# Nanobody mutations against a HicB-like antitoxin

The nanobody covers a patch of a HicB-like antitoxin domain protein that spans β-strands, a loop and one face of a helix. The surface mixes aromatic and small side chains, with acidic residues at its edges.

Target sequence: MPHYLIEIFWSDEDDGYIATVPDLPGCSAWGKTQTEAAREIEPAMTAWIDACRKSGDPIPNPSTQARQAA

Starting nanobody: QVQLVESGGGLVQPGGRLRLSCAASGFEFKRVSFQWYRQSPGTERELVAAIAISSRIIDYGDSVKGRFTISRDNAKTTVYLEMNSLKPEDTATYYCSALEGATYYWGRGTQVTVSS

Co-folded model of the target and the binder:
């Protein structure tokens, strides 16, 4: 599993937290808490990558970077 | 039982428009991400568009940016692909897919043919 940036944010529309993976289009998960959304995104990432392997598509390289830590 | 059923494909002239629909059932629609893929014979499957659980997180393949629009209607449990300014290279079978938890689901596809 490559090391992808994961973003988690609150969504009023979805009444919960959304986890997304910018380098994996369509890979997202929902949770009532930040911790739950973080837990749910991991199997979603695995499933997304497995779909690429089954179809023979190249797996995206991580290209989205977080802000640098101090 | 999860089902994804694509519709709205057909034969259209270059520069034309089509709207594809993906009717989804068998899961909590608003908690699921959706994608449109396309494939021509002898080629690899290509991501066309993706929409996250949040309707505001949308991605497009480079070849369709500015021409195609993905959307979702949670009340109708349907995902759409509006295709404008169609070109012969857009000819393909278009597949709706859904990522629910750890499982990827695929529809049977709908044919889009762009030809004079």
């Amino acid at each position: 599993m490559p090391h992808y940036l994961i973003e988690i944010f609150w969504s009023d529309e979805d009444d919960g937290y959304i986890a997304t993976v910018p380098d994996l289009p369509g890979c997202s998960a929902w949770g009532k808490t930040q911790t739950e959304a973080a837990r749910e995104i991991e199997p979603a990432m695995t499933a997304w990558i497995d779909a690429c392997r089954k179809s023979g598509d190249p797996i995206p390289n991580p290209s989205t970077q977080a802000r640098q830590a101090a | 039982q999860v089902q994804l059923v694509e519709s709205g494909g057909g034969l259209v002239q270059p520069g034309g428009r089509l709207r594809l629909s993906c009717a989804a059932s068998g899961f909590e629609f608003k908690r699921v991400s959706f994608q449109w893929y396309r494939q021509s014979p002898g080629t690899e499957r290509e991501l066309v568009a993706a929409i996250a659980i949040s309707s505001r997180i949308i991605d497009y393949g480079d070849s369709v940016k500015g021409r195609f629009t993905i959307s979702r209607d949670n009340a109708k449990t349907t995902v759409y692909l509006e295709m404008n300014s169609l070109k012969p290279e857009d000819t393909a079978t278009y597949y709706c897919s859904a990522l629910e938890g750890a499982t990827y689901y695929w529809g049977r596809g709908t044919q889009v043919t762009v030809s004079s």

Numbering is sequential along each chain and follows no antibody scheme. The binder's CDR2 lies over the strands, CDR1 meets both the strands and the Pro25–Cys27 loop, and CDR3 rests on the helix bearing target Trp48. Nothing here is measured in a lab: every structure and every outcome is a computational prediction. Each step mutates the template, meaning the best design so far, and is compared with it.

## Step 1: Ala52Ser

Ala52Ser in CDR2 makes a far poorer predicted binder. The alanine only grazes target Ser28, yet with serine the nanobody has no reliable placement. So slight a contact does not explain the loss, though a hydroxyl may be hard to accommodate here.

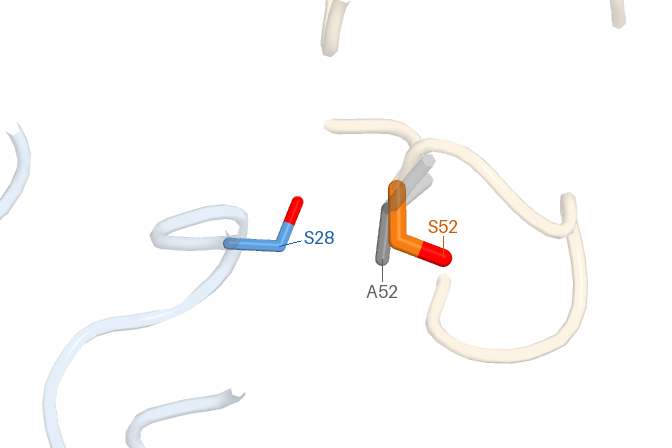
Ala52Ser beside target Ser28, with the old side chain gray, the new one orange and target residues blue. Only one of the repeated predictions is pictured each time, with dashes for its possible hydrogen bonds; some don't hold up in repeat predictions, and the text doesn't count them.

## Step 2: Ala52Met

Ala52Met is predicted to destabilize the complex severely. The light touch on target Ser28 gives way to an uncertain binding mode. Since both a small polar and a long nonpolar replacement fare badly, the position may have little room beyond a methyl group.

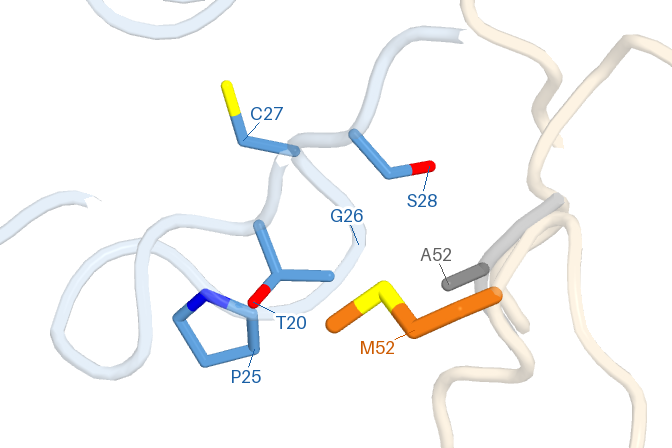
Ala52Met with target Thr20 and the stretch from Pro25 to Ser28.

## Step 3: Ser33Leu, Ile57Leu, Asp59Tyr

Together, Ser33Leu, Ile57Leu and Asp59Tyr give a much poorer predicted binder, with no dependable pose. In the template, binder Ser33 hydrogen-bonds to target Ser28 and the Gly26 backbone, Ile57 lies against Phe9 and Thr20, and Asp59 meets Pro25. Leucine cannot make the serine's side-chain bonds, a plausible cost that is not separated from the other mutations.

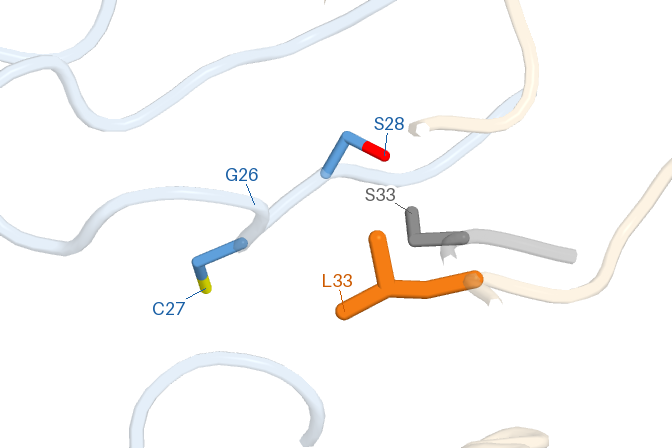
Ser33Leu with target Gly26, Cys27 and Ser28.

## Step 4: Gln35His, Ser54Phe, Arg56Ile

Gln35His, Ser54Phe and Arg56Ile are predicted to destabilize the complex greatly, leaving its arrangement unclear. Binder Gln35 normally hydrogen-bonds to the target Gly26 backbone and Ser54 sits against Ile18, while Arg56 has no consistent partner. Histidine may miss that bond, or phenylalanine may crowd the strands.

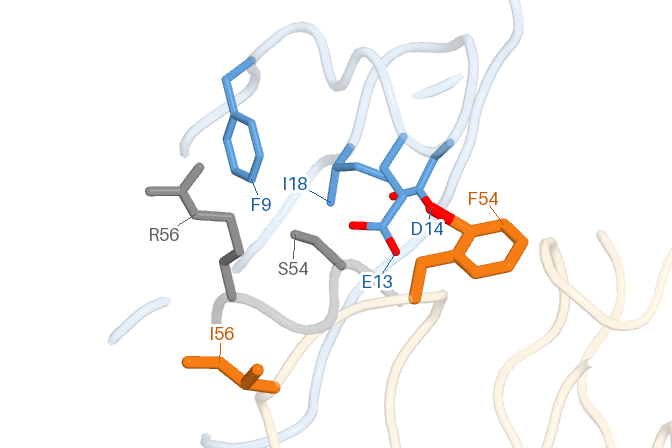
Ser54Phe and Arg56Ile near target Phe9, Glu13, Asp14 and Ile18.

## Step 5: Arg31Gly, Ser54Ile, Asp59Ser

The variant with Arg31Gly, Ser54Ile and Asp59Ser is a far poorer predicted binder and cannot be placed with confidence. Glycine removes the side chain lying on target Trp30, isoleucine adds bulk beside Ile18, and serine shortens the contact with Pro25. Any of these could contribute.

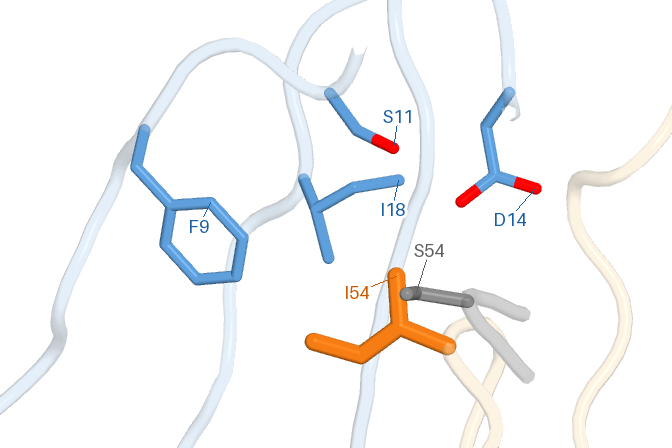
Ser54Ile among target Phe9, Ser11, Asp14 and Ile18.

## Step 6: Ile57Val

Ile57Val yields a better predicted binder and becomes the template. Valine keeps the contacts with target Phe9 and Thr20, and being one carbon smaller, it may let CDR2 settle more closely. Binder Ser54 now reaches Phe9 too. Elsewhere, framework Glu44 no longer sits near the like-charged target Asp57, which may also help.

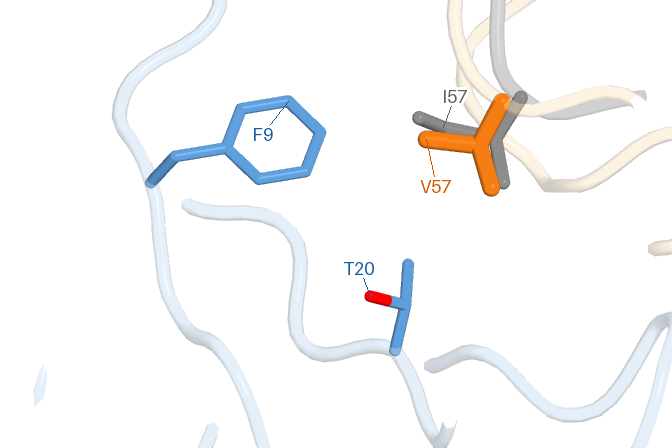
Ile57Val against target Phe9 and Thr20.

## Step 7: Ser54Asp, Arg56Ser, Tyr104Phe

Combining Ser54Asp, Arg56Ser and Tyr104Phe is predicted to destabilize the complex. Binder Asp54 keeps target Phe9 and gains a hydrogen bond to Ser11, but loses Ile18 and sits near the acidic Glu13 and Asp14. Ser56 gives up the arginine's glancing contacts with Phe9 and Trp10, while Phe104 retains Trp48 and Ala51. Adding a negative charge and removing a positive one near an acidic patch is a likely cause.

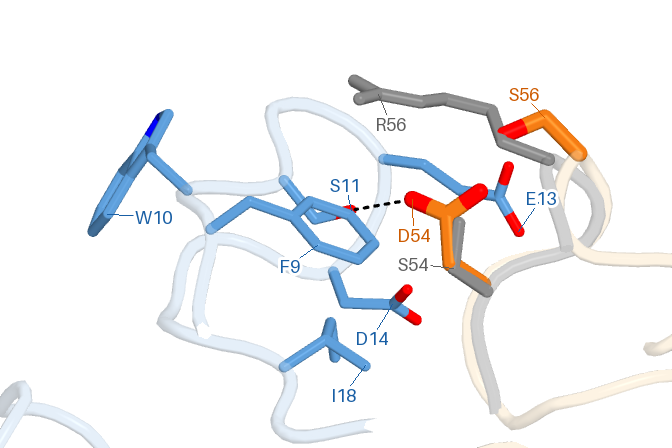
Ser54Asp and Arg56Ser with target Phe9, Trp10, Ser11, Glu13, Asp14 and Ile18.

## Step 8: Ser54Ile

On its own, Ser54Ile produces a much poorer predicted binder. Serine fits against target Phe9 and Ile18, whereas isoleucine leaves no convincing pose. Hydrophobic neighbors evidently do not guarantee room for a branched hydrophobic side chain, and this mutation may be enough to account for step 5.

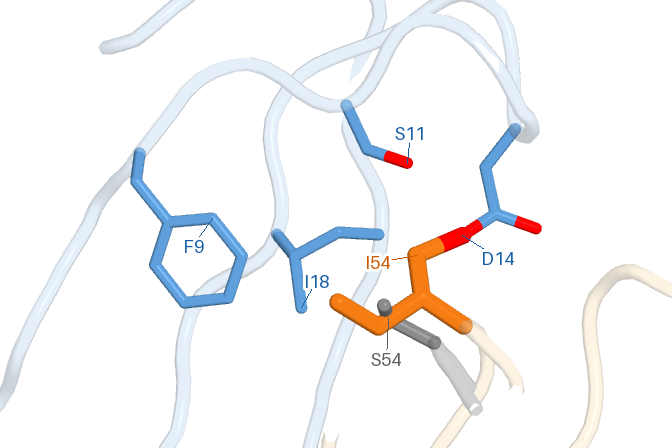
Ser54Ile beside target Phe9, Ser11, Asp14 and Ile18.

## Step 9: Ala50Ile, Ile53Tyr, Ser55Arg

Ala50Ile, Ile53Tyr and Ser55Arg are predicted to destabilize the complex sharply, and the binding mode becomes uncertain. Binder Ala50 rests on target Pro25, and Ile53 nestles among Ile18, Ser28, Ala29 and Trp30, with a backbone hydrogen bond to Ser28. Enlarging both may overfill these sites, whatever Arg55 might gain from Glu13, which the serine just brushes.

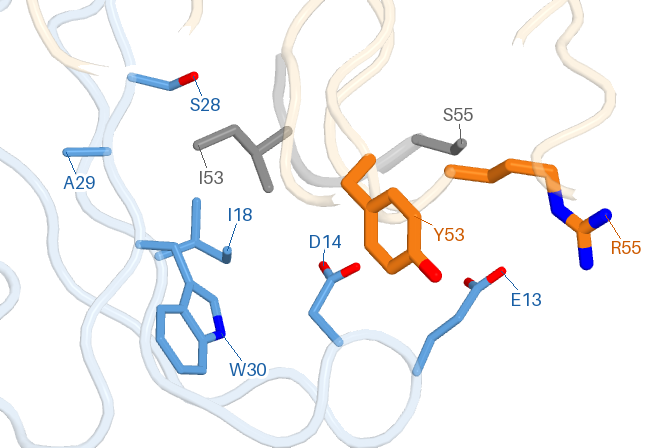
Ile53Tyr and Ser55Arg with target Glu13, Asp14, Ile18 and Ser28 to Trp30.

## Step 10: Lys30Arg, Ser54Asp, Tyr104Phe

With Lys30Arg, Ser54Asp and Tyr104Phe, predicted binding is essentially unchanged, and the template stays. Binder Arg30 hydrogen-bonds to the target Glu13 backbone, where lysine has no lasting contact, and Ser55 also bonds to Glu13. Asp54 keeps Phe9 and Ile18 and bonds to Ser11, still close to Glu13 and Asp14. Phe104 holds the tyrosine's contacts. Unlike step 7, this variant has arginines at 30 and 56, which may offset the repulsion.

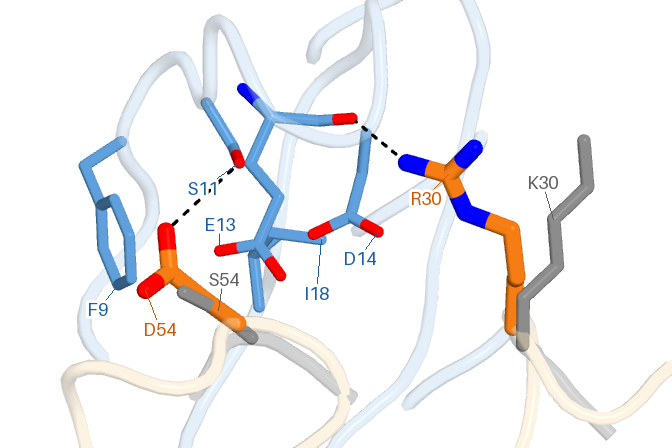
Ser54Asp and Lys30Arg with target Phe9, Ser11, Glu13, Asp14 and Ile18.

## Step 11: Lys30Thr, Ala50Val, Ile53Leu

A far poorer predicted binder results from Lys30Thr, Ala50Val and Ile53Leu, and no pose is trustworthy. Binder Lys30 has no regular contact to lose, so suspicion falls on the other two. Valine adds bulk against target Pro25, and leucine moves the branch point of the side chain fitted between Ile18 and Trp30.

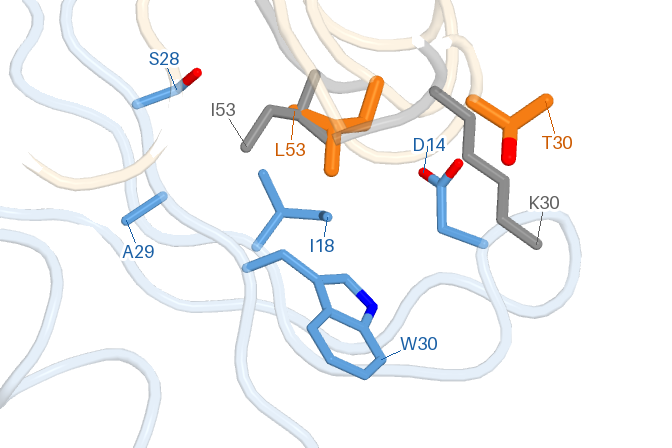
Ile53Leu and Lys30Thr with target Asp14, Ile18 and Ser28 to Trp30.

## Step 12: Ser33Asn, Leu99Met, Gly101His

Ser33Asn, Leu99Met and Gly101His are predicted to destabilize the complex heavily, leaving the nanobody's position unresolved. In the template, Ser33 bonds to target Gly26 and Ser28, Leu99 contacts Cys27, Ala44 and Trp48, and Gly101 skims Pro43 and Ala44. Asparagine and histidine may need more space than these sites offer, and methionine changes the shape presented to the helix.

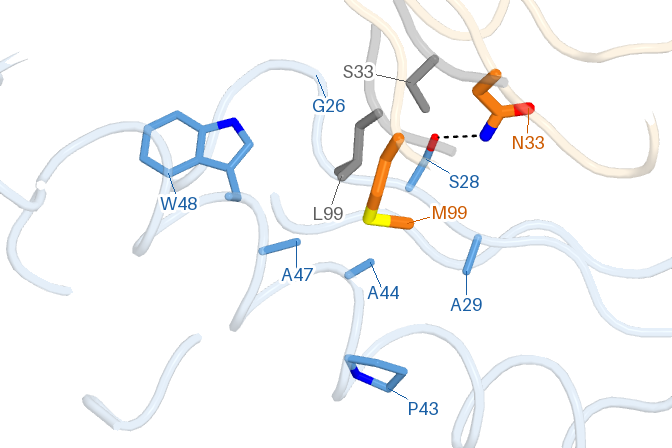
Leu99Met and Ser33Asn with target Gly26, Ser28, Ala29, Pro43, Ala44, Ala47 and Trp48.

## Step 13: Ala50Leu, Ile53Val, Tyr104Leu

The set Ala50Leu, Ile53Val and Tyr104Leu is a much poorer predicted binder with no well-defined pose. It enlarges the residue on target Pro25, trims the one beside Ile18 and Trp30, and removes the aromatic ring from Trp48 and Ala51. Every larger residue tried at binder position 50 accompanies a large loss, though never as a lone mutation.

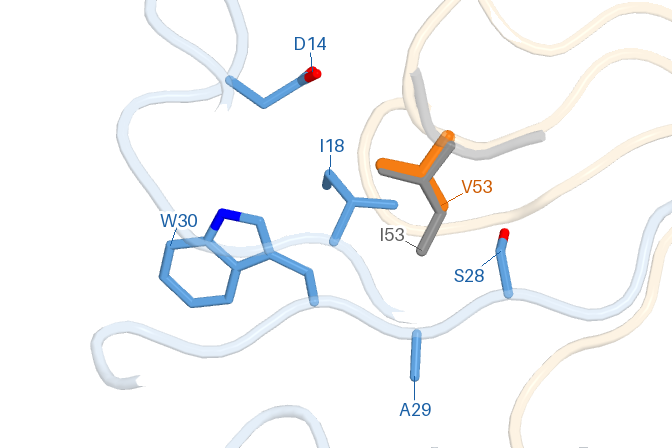
Ile53Val, laid onto the template's pose, with target Asp14, Ile18 and Ser28 to Trp30.

## Step 14: Ser33Thr, Leu99Ile, Tyr104Lys

Ser33Thr, Leu99Ile and Tyr104Lys are predicted to destabilize the complex greatly. The pose shifts: binder Thr33 keeps its bond to target Gly26 but loses Ser28, and Ile99 trades Cys27 and Ala44 for Ala51 while keeping Trp48. Lys104 leaves Trp48 for Ser55 and a salt bridge with Asp57, still touching Ala51.

Binder Arg31 also lets go of Trp30, and Gln35 of Gly26. New contacts from binder Ala52 and Asp59 to Gly26, and from Ser54 to Asp14, apparently cannot make up for the lost fit.

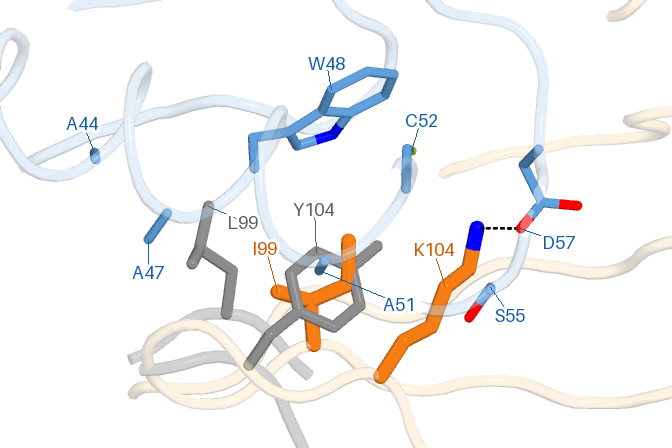
Leu99Ile and Tyr104Lys with target Ala44, Ala47, Trp48, Ala51, Cys52, Ser55 and Asp57.

## Step 15: Lys30Arg, Thr103Gly, Tyr104Phe

Lys30Arg, Thr103Gly and Tyr104Phe are predicted to stabilize the complex, and this variant becomes the template. Binder Arg30 again bonds to the target Glu13 backbone, and Phe104 covers Trp48 and Ala51 without the hydroxyl. Gly103 grazes Ala47 as threonine does, while Ala102 loses Pro43. The difference from step 10 could come from keeping Ser54, introducing Gly103, or both.

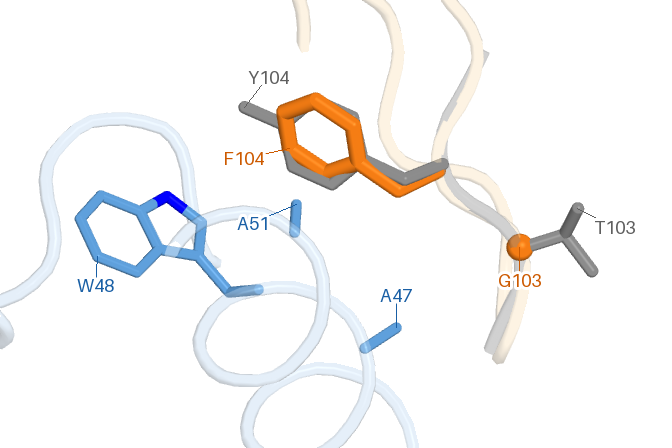
Tyr104Phe and Thr103Gly with target Ala47, Trp48 and Ala51.

## Step 16: Ile53Val, Arg56Ile, Gly103Leu

Ile53Val, Arg56Ile and Gly103Leu make a far poorer predicted binder. Each keeps its partners: Val53 on the strands, Ile56 on target Phe9, and Leu103 just touching Ala47. Elsewhere, binder Ser54 gains a hydrogen bond to Asp14, but Arg30 loses its bond to Glu13, Ser33 to Ser28, and Gln35 to Gly26. This suggests a subtle reseating that cannot be assigned to one mutation.

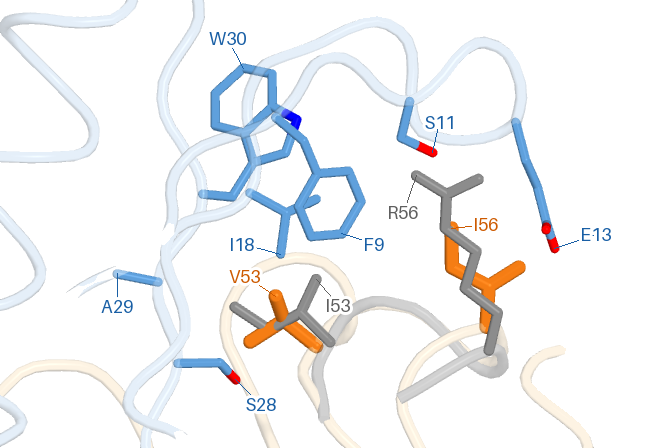
Ile53Val and Arg56Ile with target Phe9, Ser11, Glu13, Ile18 and Ser28 to Trp30.

## The resulting design

The best design comes from step 15 and carries Lys30Arg, Ile57Val, Thr103Gly and Tyr104Phe. It is a far better predicted binder than the starting nanobody, although its modelled interface is only moderately confident.

Final nanobody: QVQLVESGGGLVQPGGRLRLSCAASGFEFRRVSFQWYRQSPGTERELVAAIAISSRVIDYGDSVKGRFTISRDNAKTTVYLEMNSLKPEDTATYYCSALEGAGFYWGRGTQVTVSS

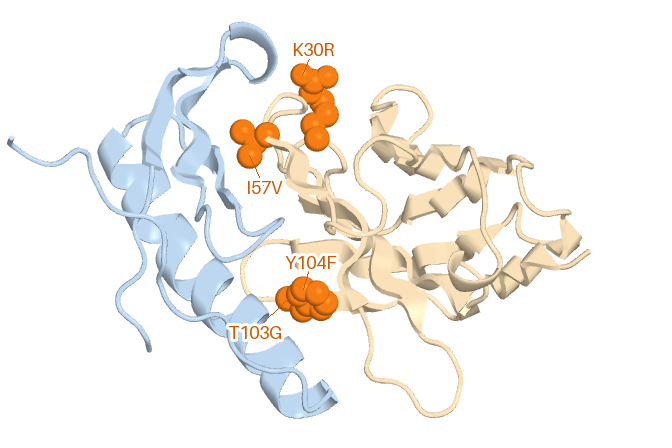
The whole complex, with the target pale blue, the binder pale orange and the side chains that differ from the start as orange spheres.

## What this target wants

On the strands, the predictions favor a close fit: binder Ile53 between target Ile18 and Trp30, Arg31 on Trp30, and valine over isoleucine at 57 against Phe9 and Thr20. Alanine at 52 and serine at 54 are best kept. These two preferences and Val57 rest on single mutations, while the remaining advice is inferred from combinations and contacts.

At the target loop, the favored design keeps the polar Ser33 and Gln35 bonded to the Gly26 backbone, with Leu47, a small Ala50 and Asp59 against Pro25. On the helix, it places Leu99 and an aromatic residue at 104 against Trp48, with glycine at 103. Arginines at 30 and 56 appear to suit the acidic edge around Glu13 and Asp14.

The predictions argue against extra bulk at binder positions 33, 50, 52 and 54, reshaping Ile53, and adding uncompensated negative charge near that edge. They give no support to trading the existing packing and hydrogen bonds for a peripheral salt bridge.